# An antibody Fv against an acyl-CoA thioester hydrolase

An arginine heads a row of alternating charges along one strand of the target, an acyl-CoA thioester hydrolase from Actinomycetes. The binder, an antibody Fv, covers this strand, its neighbors and nearby loops. All structures and outcomes here are computed, and none is measured.

Target: MAEEFRTRVGVRGYELDTQGHLNGTVYHQYGEHARWECLRAAGISVDALLATGVGPVTLESTIRYHRELRGGDEVDVSCSFVWGSGKTFRVEQEFRRPDGELIAEISSTGGLMDLAERHLVADPAEHWRALATEPAVLNL

Starting Fv: VH: EVQLVESGGGLVQPGGSLRLSCAASGFTHSNPFIHWVRQAPGKGLEWVASIFPLVDDESYADSVKGRFTISADTSKNTAYLQMNSLRAEDTAVYYCARELFRGLDYWGQGTLVTVSS VL: DIQMTQSPSSLSASVGDRVTITCRASQSNYNNIAWYQQKPGKAPKLLIYSADRLESGVPSRFSGSRSGTDFTLTISSLQPEDFATYYCQQQGSDPLTFGQGTKVEIK

This is the structural model for those sequences.
Amino acid sequence: MAEEFRTRVGVRGYELDTQGHLNGTVYHQYGEHARWECLRAAGISVDALLATGVGPVTLESTIRYHRELRGGDEVDVSCSFVWGSGKTFRVEQEFRRPDGELIAEISSTGGLMDLAERHLVADPAEHWRALATEPAVLNL
Amino acid sequence: EVQLVESGGGLVQPGGSLRLSCAASGFTHSNPFIHWVRQAPGKGLEWVASIFPLVDDESYADSVKGRFTISADTSKNTAYLQMNSLRAEDTAVYYCARELFRGLDYWGQGTLVTVSS
Amino acid sequence: DIQMTQSPSSLSASVGDRVTITCRASQSNYNNIAWYQQKPGKAPKLLIYSADRLESGVPSRFSGSRSGTDFTLTISSLQPEDFATYYCQQQGSDPLTFGQGTKVEIK
């Protein structure tokens, strides 16, 4: 019942490297997809976010690979937001097979960029809370 | 390979100031969070402050807010904790620690700060 | 603020025993829990990150688990070198908070 947000992605043939495994860079694309799906599940419209004049940015991201994925595999990608008291936040993500086997994990540090003034918003959690209809999905 | 070395501890009177340093070596291409964690004699661990140096994002425990300032000089791979208005309850071993991936994976040896008359 | 309530505060066990230490978070923090071992006079050492992931170089007798807001560190077969104090720590929000610690003594 109390489960983290997840979204399922199927591995496509054109995403594979020469050994038939999911290309390492595509994991970050799945991560980004899951982050947007998590925001959508929290009720945050991309249009509403952009209308406030801010955009999310990734400042640093680290991935750890544990197992390979191959064409036709399915993977569940989780998304858990971690809030600080400053201008950055983190997003922690796990890639798991449907049977629960850990495939990879991504840890990212991000912020909200004020697009006009070109600096990070001081309280991104407050900003997200004002937009979200289901803030608990973002751990708010 | 990664090493963190604290320095700057010592004996200080209540109301005094100290500046702790955390010199890092063996880092290659990361911008980890740097944390200060303290441990009073015979007591548990207490988080004090954190900084994400890439954008100078700082956070503080309520017990030190307004008195302590964390900072970093990325050109020297060094983080600092400026401690002002020191109190007896600030007496502790102060550790700096790195967080790169969901945990404090490297810790320094600690530096003792004693606040007494 | 998320408080971590760690129990027990101390325990004694024999070599070979299964030891279980628990932490409860006062609010949901998903799997944002780490476990540390600290020996007298030394800095803490990371054992487990993300509730159940074993840090590199940590013996496989250590494991972590999560059930809701309850987190468990298990030592499957206690060894003499496991005499130490263990701390949980949450990273789900500021302020970062530690449990009160559990001192494990070998009989």
């Amino acid at each position: 019942m109390a489960e983290e947000f997840r979204t399922r992605v199927g591995v496509r043939g054109y995403e594979l490297d020469t050994q038939g495994h999911l290309n390492g860079t595509v994991y970050h694309q799945y991560g980004e997809h899951a982050r947007w799906e998590c925001l959508r599940a929290a009720g945050i419209s991309v249009d509403a976010l952009l209308a406030t004049g801010v955009g999310p940015v990734t400042l640093e991201s680290t991935i750890r690979y544990h197992r390979e994925l191959r064409g036709g595999d399915e993977v569940d990608v989780s998304c858990s937001f971690v809030w600080g008291s400053g201008k950055t936040f983190r997003v922690e993500q796990e890639f798991r097979r449907p049977d629960g086997e850990l495939i990879a994990e991504i840890s990212s540090t991000g912020g909200l960029m004020d697009l006009a003034e070109r600096h990070l918003v001081a309280d991104p959690a407050e900003h997200w809370r004002a937009l979200a209809t289901e803030p608990a999905v973002l751990n708010l | 390979e990664v090493q963190l070395v604290e320095s700057g501890g010592g004996l200080v009177q209540p109301g005094g100031s100290l500046r702790l340093s955390c010199a890092a070596s063996g880092f290659t291409h990361s911008n980890p969070f740097i944390h200060w964690v303290r441990q009073a004699p015979g007591k548990g661990l207490e988080w004090v402050a954190s900084i994400f140096p890439l954008v100078d994002d700082e956070s503080y425990a309520d017990s030190v807010k307004g008195r302590f300032t964390i900072s970093a000089d990325t050109s020297k791979n060094t983080a600092y904790l400026q401690m002002n208005s020191l109190r007896a309850e600030d007496t502790a071993v102060y550790y700096c620690a790195r967080e790169l991936f969901r945990g404090l994976d490297y810790w320094g040896q600690g530096t003792l700060v004693t606040v007494s008359s | 603020d998320i408080q971590m309530t760690q129990s027990p505060s101390s325990l004694s066990a024999s070599v070979g025993d299964r030891v279980t230490i628990t932490c409860r978070a006062s609010q949901s923090n998903y799997n944002n829990i780490a476990w540390y071992q600290q020996k007298p006079g030394k800095a803490p050492k990371l054992l487990i990150y993300s509730a159940d992931r074993l840090e590199s170089g940590v013996p496989s007798r250590f494991s972590g688990s999560r059930s809701g807001t309850d987190f468990t560190l298990t030592i499957s077969s206690l060894q003499p070198e496991d005499f130490a104090t263990y701390y949980c720590q949450q990273q789900g929000s500021d302020p970062l908070t530690f449990g009160q610690g559990t001192k494990v003594e070998i009989k």

Numbering is sequential along each chain. Binder residues are marked VH or VL, and unmarked residues belong to the target. Each design modifies the reference, the best design so far, and is compared with it.

## The strand face and its borders

Design 1, with VH F33E, VH L54V and VL S93I, is a much poorer predicted binder. In the reference, VH Phe33 rests against Arg90 and Thr109, VH Leu54 meets Leu59, and VL Ser93 grazes Trp83. The variant has no reliable pose. Lost nonpolar packing may outweigh any attraction between glutamate and Arg90.

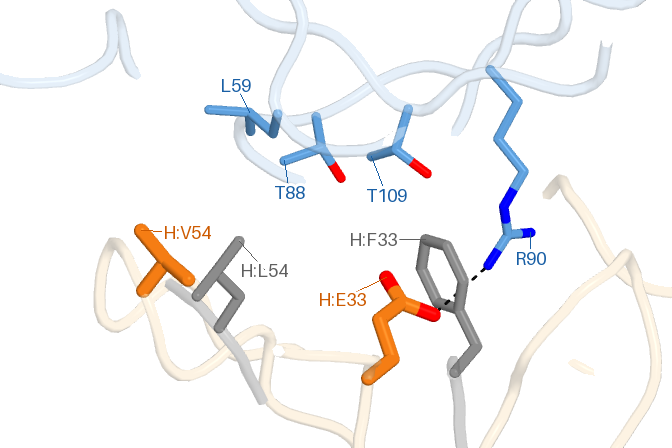
VH F33E and VH L54V near Leu59, Arg90 and Thr109, with old side chains gray, new ones orange and target residues blue. Dashes in these pictures mark polar contacts in a single prediction; the text goes by what most predictions agree on, which may be fewer bonds.

In design 2, VH F52Y, VH F101E and VL R53K are computed to be strongly unfavorable. VH Phe52 normally covers Leu59 and Thr109, VH Phe101 spans Thr62, Arg64 and Glu105 through Ser107, and VL Arg53 pairs with Glu94 and Glu105. No dependable pose emerges, although a carboxylate near Glu105 is a plausible liability.

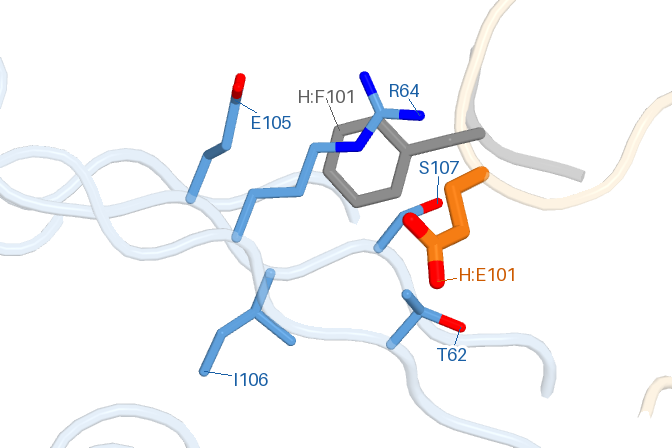
VH F101E overlaid on the reference pose, with Thr62, Arg64 and Glu105.

Design 3 combines VH D57W with VH F101Y and is a poorer predicted binder. VH Asp57 in CDR-H2 had hydrogen-bonded to the Lys87 backbone and to Thr88, a role tryptophan is ill suited to copy. The Fv adopts a different pose, with VH Trp57 on Tyr14 and VH Tyr101 on the target's His33.

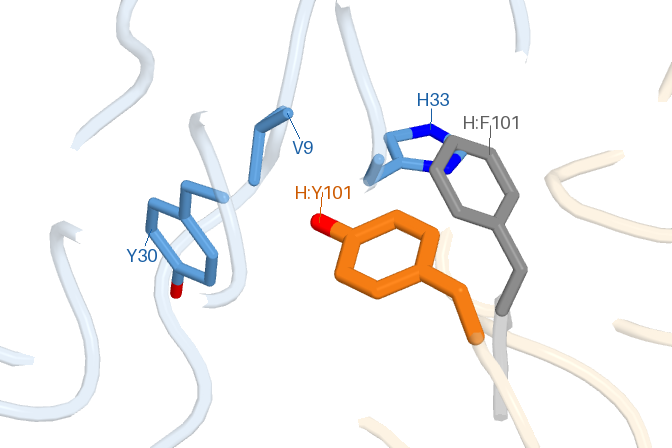
VH F101Y near target Val9, Tyr30 and His33, with the old binder overlaid on the new pose.

VH F33P, VH F101R and VL R53K make design 4 a far poorer predicted binder, with no trustworthy pose. Proline removes the ring against Arg90, and VH Arg101 would bring positive charge toward Arg64. Either could contribute, as could the lysine.

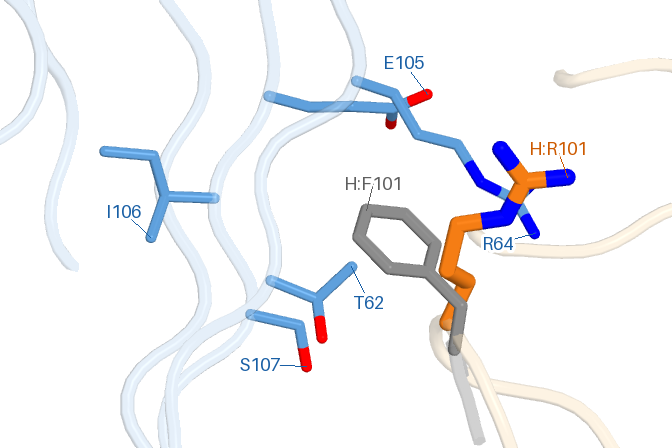
VH F101R overlaid on the reference pose, with Thr62, Arg64 and Glu105.

Design 5 introduces VH R102Y, VL Y49V and VL S93D, together computed to be very unfavorable. Its placement is uncertain. Tyrosine cannot reproduce the salt bridge from VH Arg102 to Glu92, and valine cannot supply the hydrogen bonds from framework VL Tyr49 to Arg64 and Glu105. The aspartate adds charge near Trp83, with unknown effect.

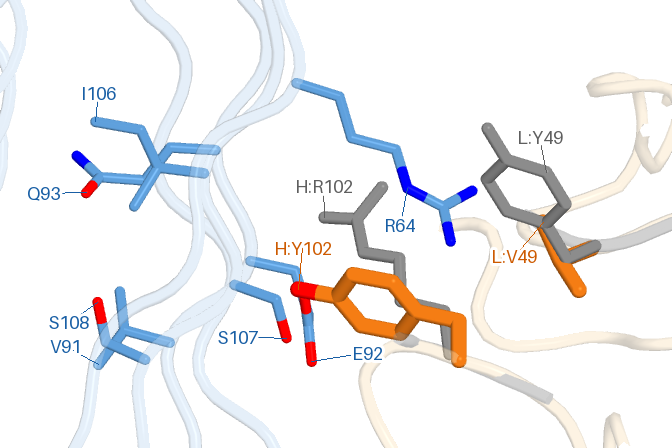
VH R102Y and VL Y49V overlaid on the reference pose, with Arg64, Glu92 and Ser107.

## CDR-L2 and CDR-H3

VL R53T alone gives design 6, a better predicted binder and the new reference. The CDR-L2 arginine had packed against Leu102 and formed salt bridges with Glu94 and Glu105, but it also lay close to Arg96. Threonine only brushes Arg96 and Leu102. Meanwhile, VL Asp52 gains a salt bridge with Arg96, and VH Arg102 gains one with Glu94. Removing the arginine probably relieves repulsion and lets neighbors pair with these charges.

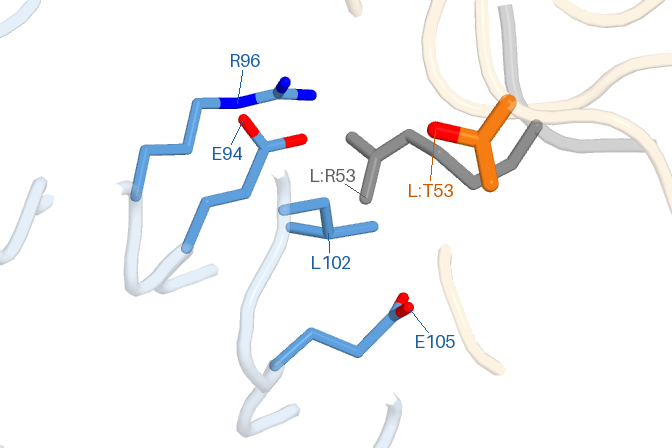
VL R53T with Glu94, Arg96, Leu102 and Glu105.

Design 7 carries only VH F101Y, which is computed to be unfavorable. Tyrosine retains the CDR-H3 phenylalanine's packing on Thr62, Arg64 and Ser107 but loses Ile63, Glu105 and Ile106. VH Leu54 also leaves Leu59. The added hydroxyl appears to keep the ring from settling across the strands.

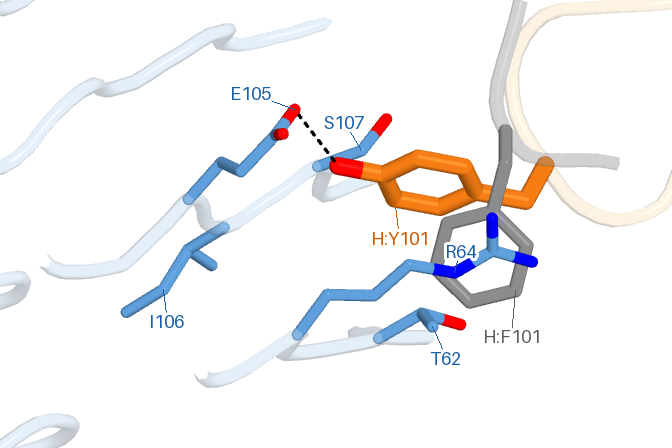
VH F101Y with Thr62, Arg64 and Glu105 through Ser107, the old binder overlaid on the new pose.

## CDR-H1 and CDR-H2

Pairing VH F33V with VH F52Y makes design 8 a much poorer predicted binder. Both original rings pack on Thr109, and the variant cannot be placed reliably. Valine may be too short to cover Arg90, or the tyrosine hydroxyl may fit badly near Leu59.

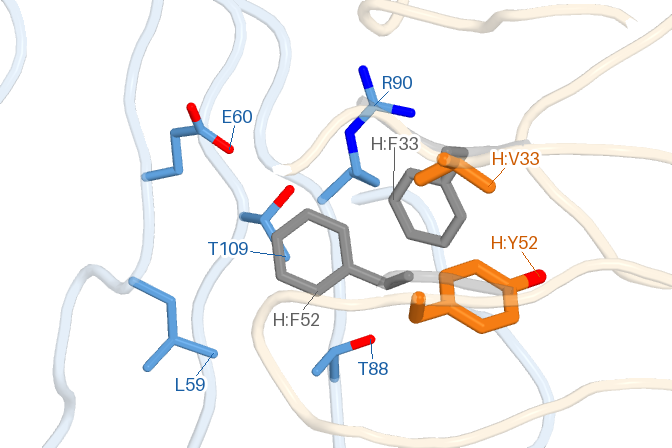
VH F52Y and VH F33V overlaid on the reference pose, with Leu59, Arg90 and Thr109.

The substitutions of design 9, VH S30E and VH N31L, are computed to be highly unfavorable. In the reference, VH Ser30 lies lightly against Glu60, while VH Asn31 packs on it and hydrogen-bonds to it. No convincing pose remains, perhaps because an acid and a nonpolar side chain both make poor neighbors for that carboxylate.

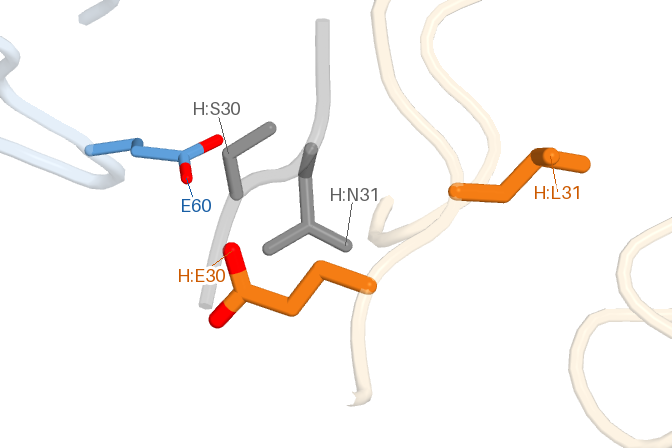
VH N31L and VH S30E overlaid on the reference pose beside Glu60.

With VH H29P, VH S30N and VH F52L, design 10 is a poorer predicted binder. VH positions 29 and 30 lose their faint contact with Glu60. VH Leu52 only skims Thr88 and Thr109, where phenylalanine had packed on Leu59 and Thr109. VH Leu54 and VH Phe101 lose packing too, suggesting a generally looser fit.

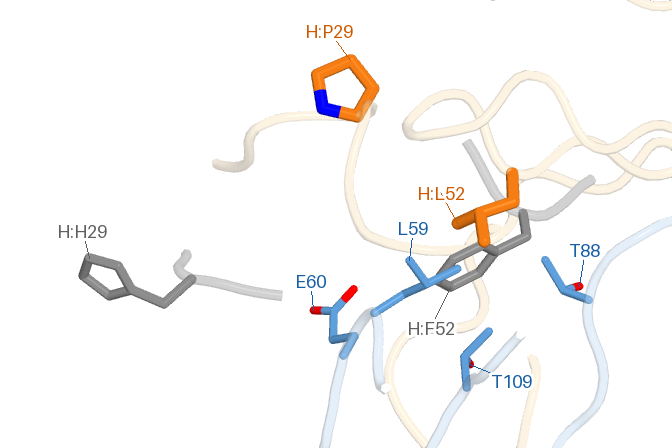
VH F52L and VH H29P with Leu59, Glu60, Thr88 and Thr109.

Design 11 contains VH L54F, VH D57G and VH R102S and is a far poorer predicted binder, again without a reliable pose. Glycine removes the carboxylate that binds the Lys87–Thr88 loop, serine removes the charge paired with Glu92 and Glu94, and phenylalanine adds bulk at Leu59. Their effects cannot be separated.

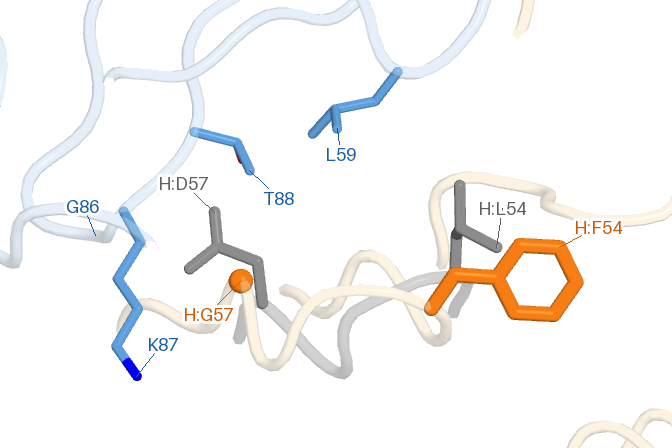
VH D57G and VH L54F with Leu59 and Gly86 through Thr88.

## The light-chain edge and the heavy-chain center

VH G103R and VL Y30N, in design 12, are computed to be favorable and enter the reference. Where glycine had no persistent contact, VH Arg103 forms a salt bridge with Glu105, despite lying near Arg64. In CDR-L1, VL Tyr30 had packed on Glu3, Glu4 and Asn139 and hydrogen-bonded to Asn139, whereas asparagine packs only on Glu4. VL Asn31 gains a backbone hydrogen bond to Glu4, while VL Tyr49 loses its bonds to Arg64 and Glu105. The new charge pair, a closer fit at the target's N terminus, or both may explain the gain.

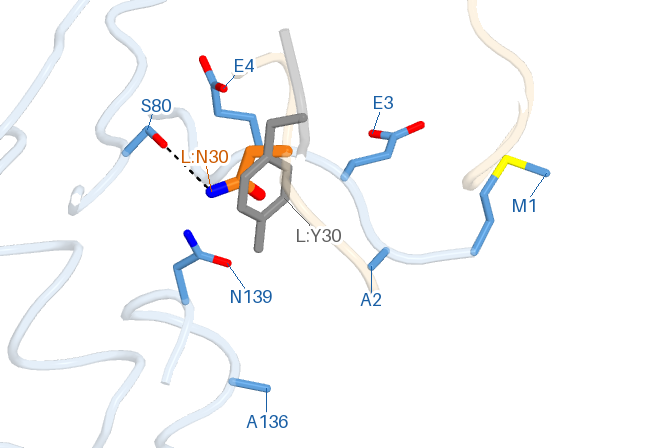
VL Y30N with Met1 through Glu4, Ser80 and Asn139.

Design 13 adds VH F33H, VH L104F and VL S93I, is a better predicted binder, and becomes the reference. VH His33 preserves the ring packing on Arg90 and Thr109. VH position 104 has no lasting target contact before or after, and VL Ile93 grazes Asn139 as well as Trp83. VL Asn29 gains a hydrogen bond to Asn139, while bonds to Glu60 and Ser85 are lost. These contacts do not clearly explain the improvement. VL S93I also appeared in design 1, so it is at least tolerated in this different context.

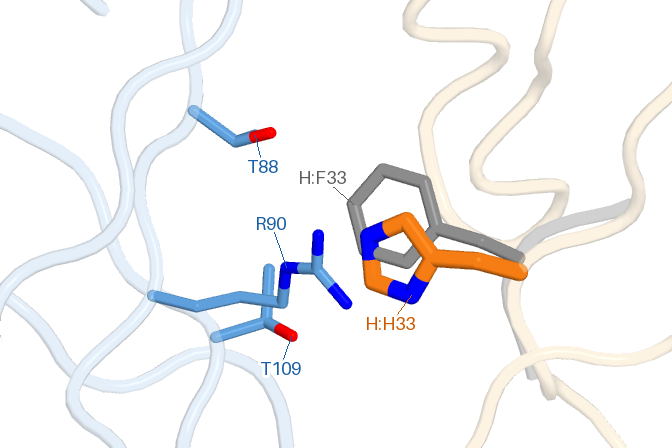
VH F33H with Thr88, Arg90 and Thr109.

The single substitution of design 14, VL N29I, is computed to be unfavorable. The amide's hydrogen bond to Asn139 gives way to a glancing contact with Met1. VH Arg102 also loses its salt bridge to Glu4 and hydrogen bond to Ser80. Some contacts appear elsewhere, but they seem not to compensate for this polar network.

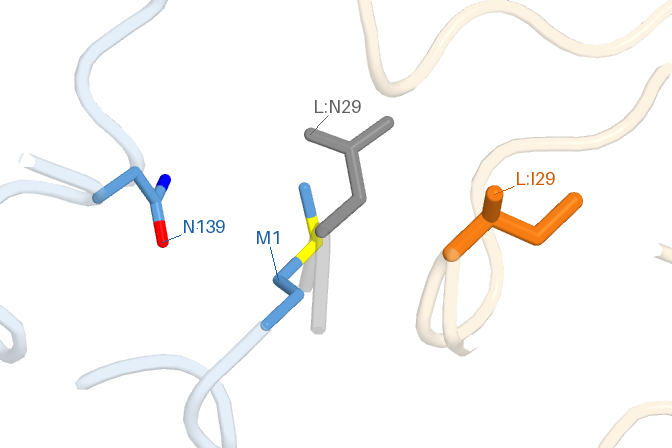
VL N29I with Met1 and Asn139.

## The whole interface

Design 13 is the best overall, a far better predicted binder than the starting Fv, with a confidently modelled interface. It carries VH F33H, G103R and L104F, with VL Y30N, R53T and S93I.

Final Fv: VH: EVQLVESGGGLVQPGGSLRLSCAASGFTHSNPHIHWVRQAPGKGLEWVASIFPLVDDESYADSVKGRFTISADTSKNTAYLQMNSLRAEDTAVYYCARELFRRFDYWGQGTLVTVSS VL: DIQMTQSPSSLSASVGDRVTITCRASQSNNNNIAWYQQKPGKAPKLLIYSADTLESGVPSRFSGSRSGTDFTLTISSLQPEDFATYYCQQQGIDPLTFGQGTKVEIK

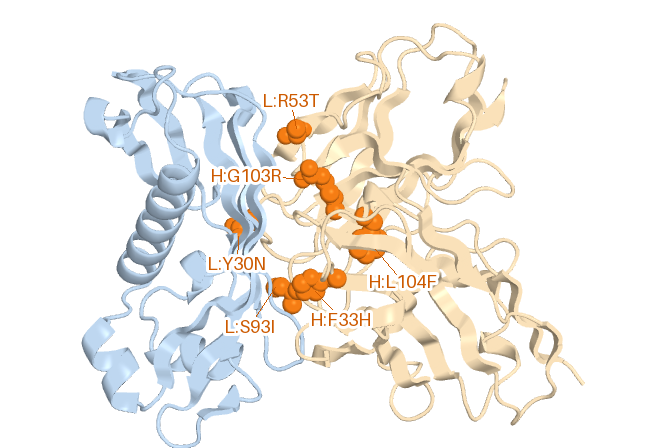
The final complex, with the target pale blue, the binder pale orange and side chains that differ from the start as orange spheres.

The predictions favor rings on the strand face: phenylalanine at VH 101 across Thr62, Arg64 and Glu105 through Ser107, phenylalanine at VH 52 on Thr109, and histidine or phenylalanine at VH 33 against Arg90. VH Leu54 and Val55 supply nonpolar cover for Leu59.

Around these, the favored designs match the target's charges, with VH Glu99 at Arg90, VH Arg102 at Glu4 and Glu94, and VH Arg103 at Glu105. Compact polar side chains line the edges: VH Asp57 at Lys87 and Thr88, VH Asn31 at Glu60, VL Thr53 at Arg96, and VL Asn29 at Asn139.

Single substitutions argue most directly against tyrosine at VH 101, arginine at VL 53 and isoleucine at VL 29. Combined substitutions also caution against replacing the central rings with charged or aliphatic side chains, or removing the charges at VH 57 and VH 102.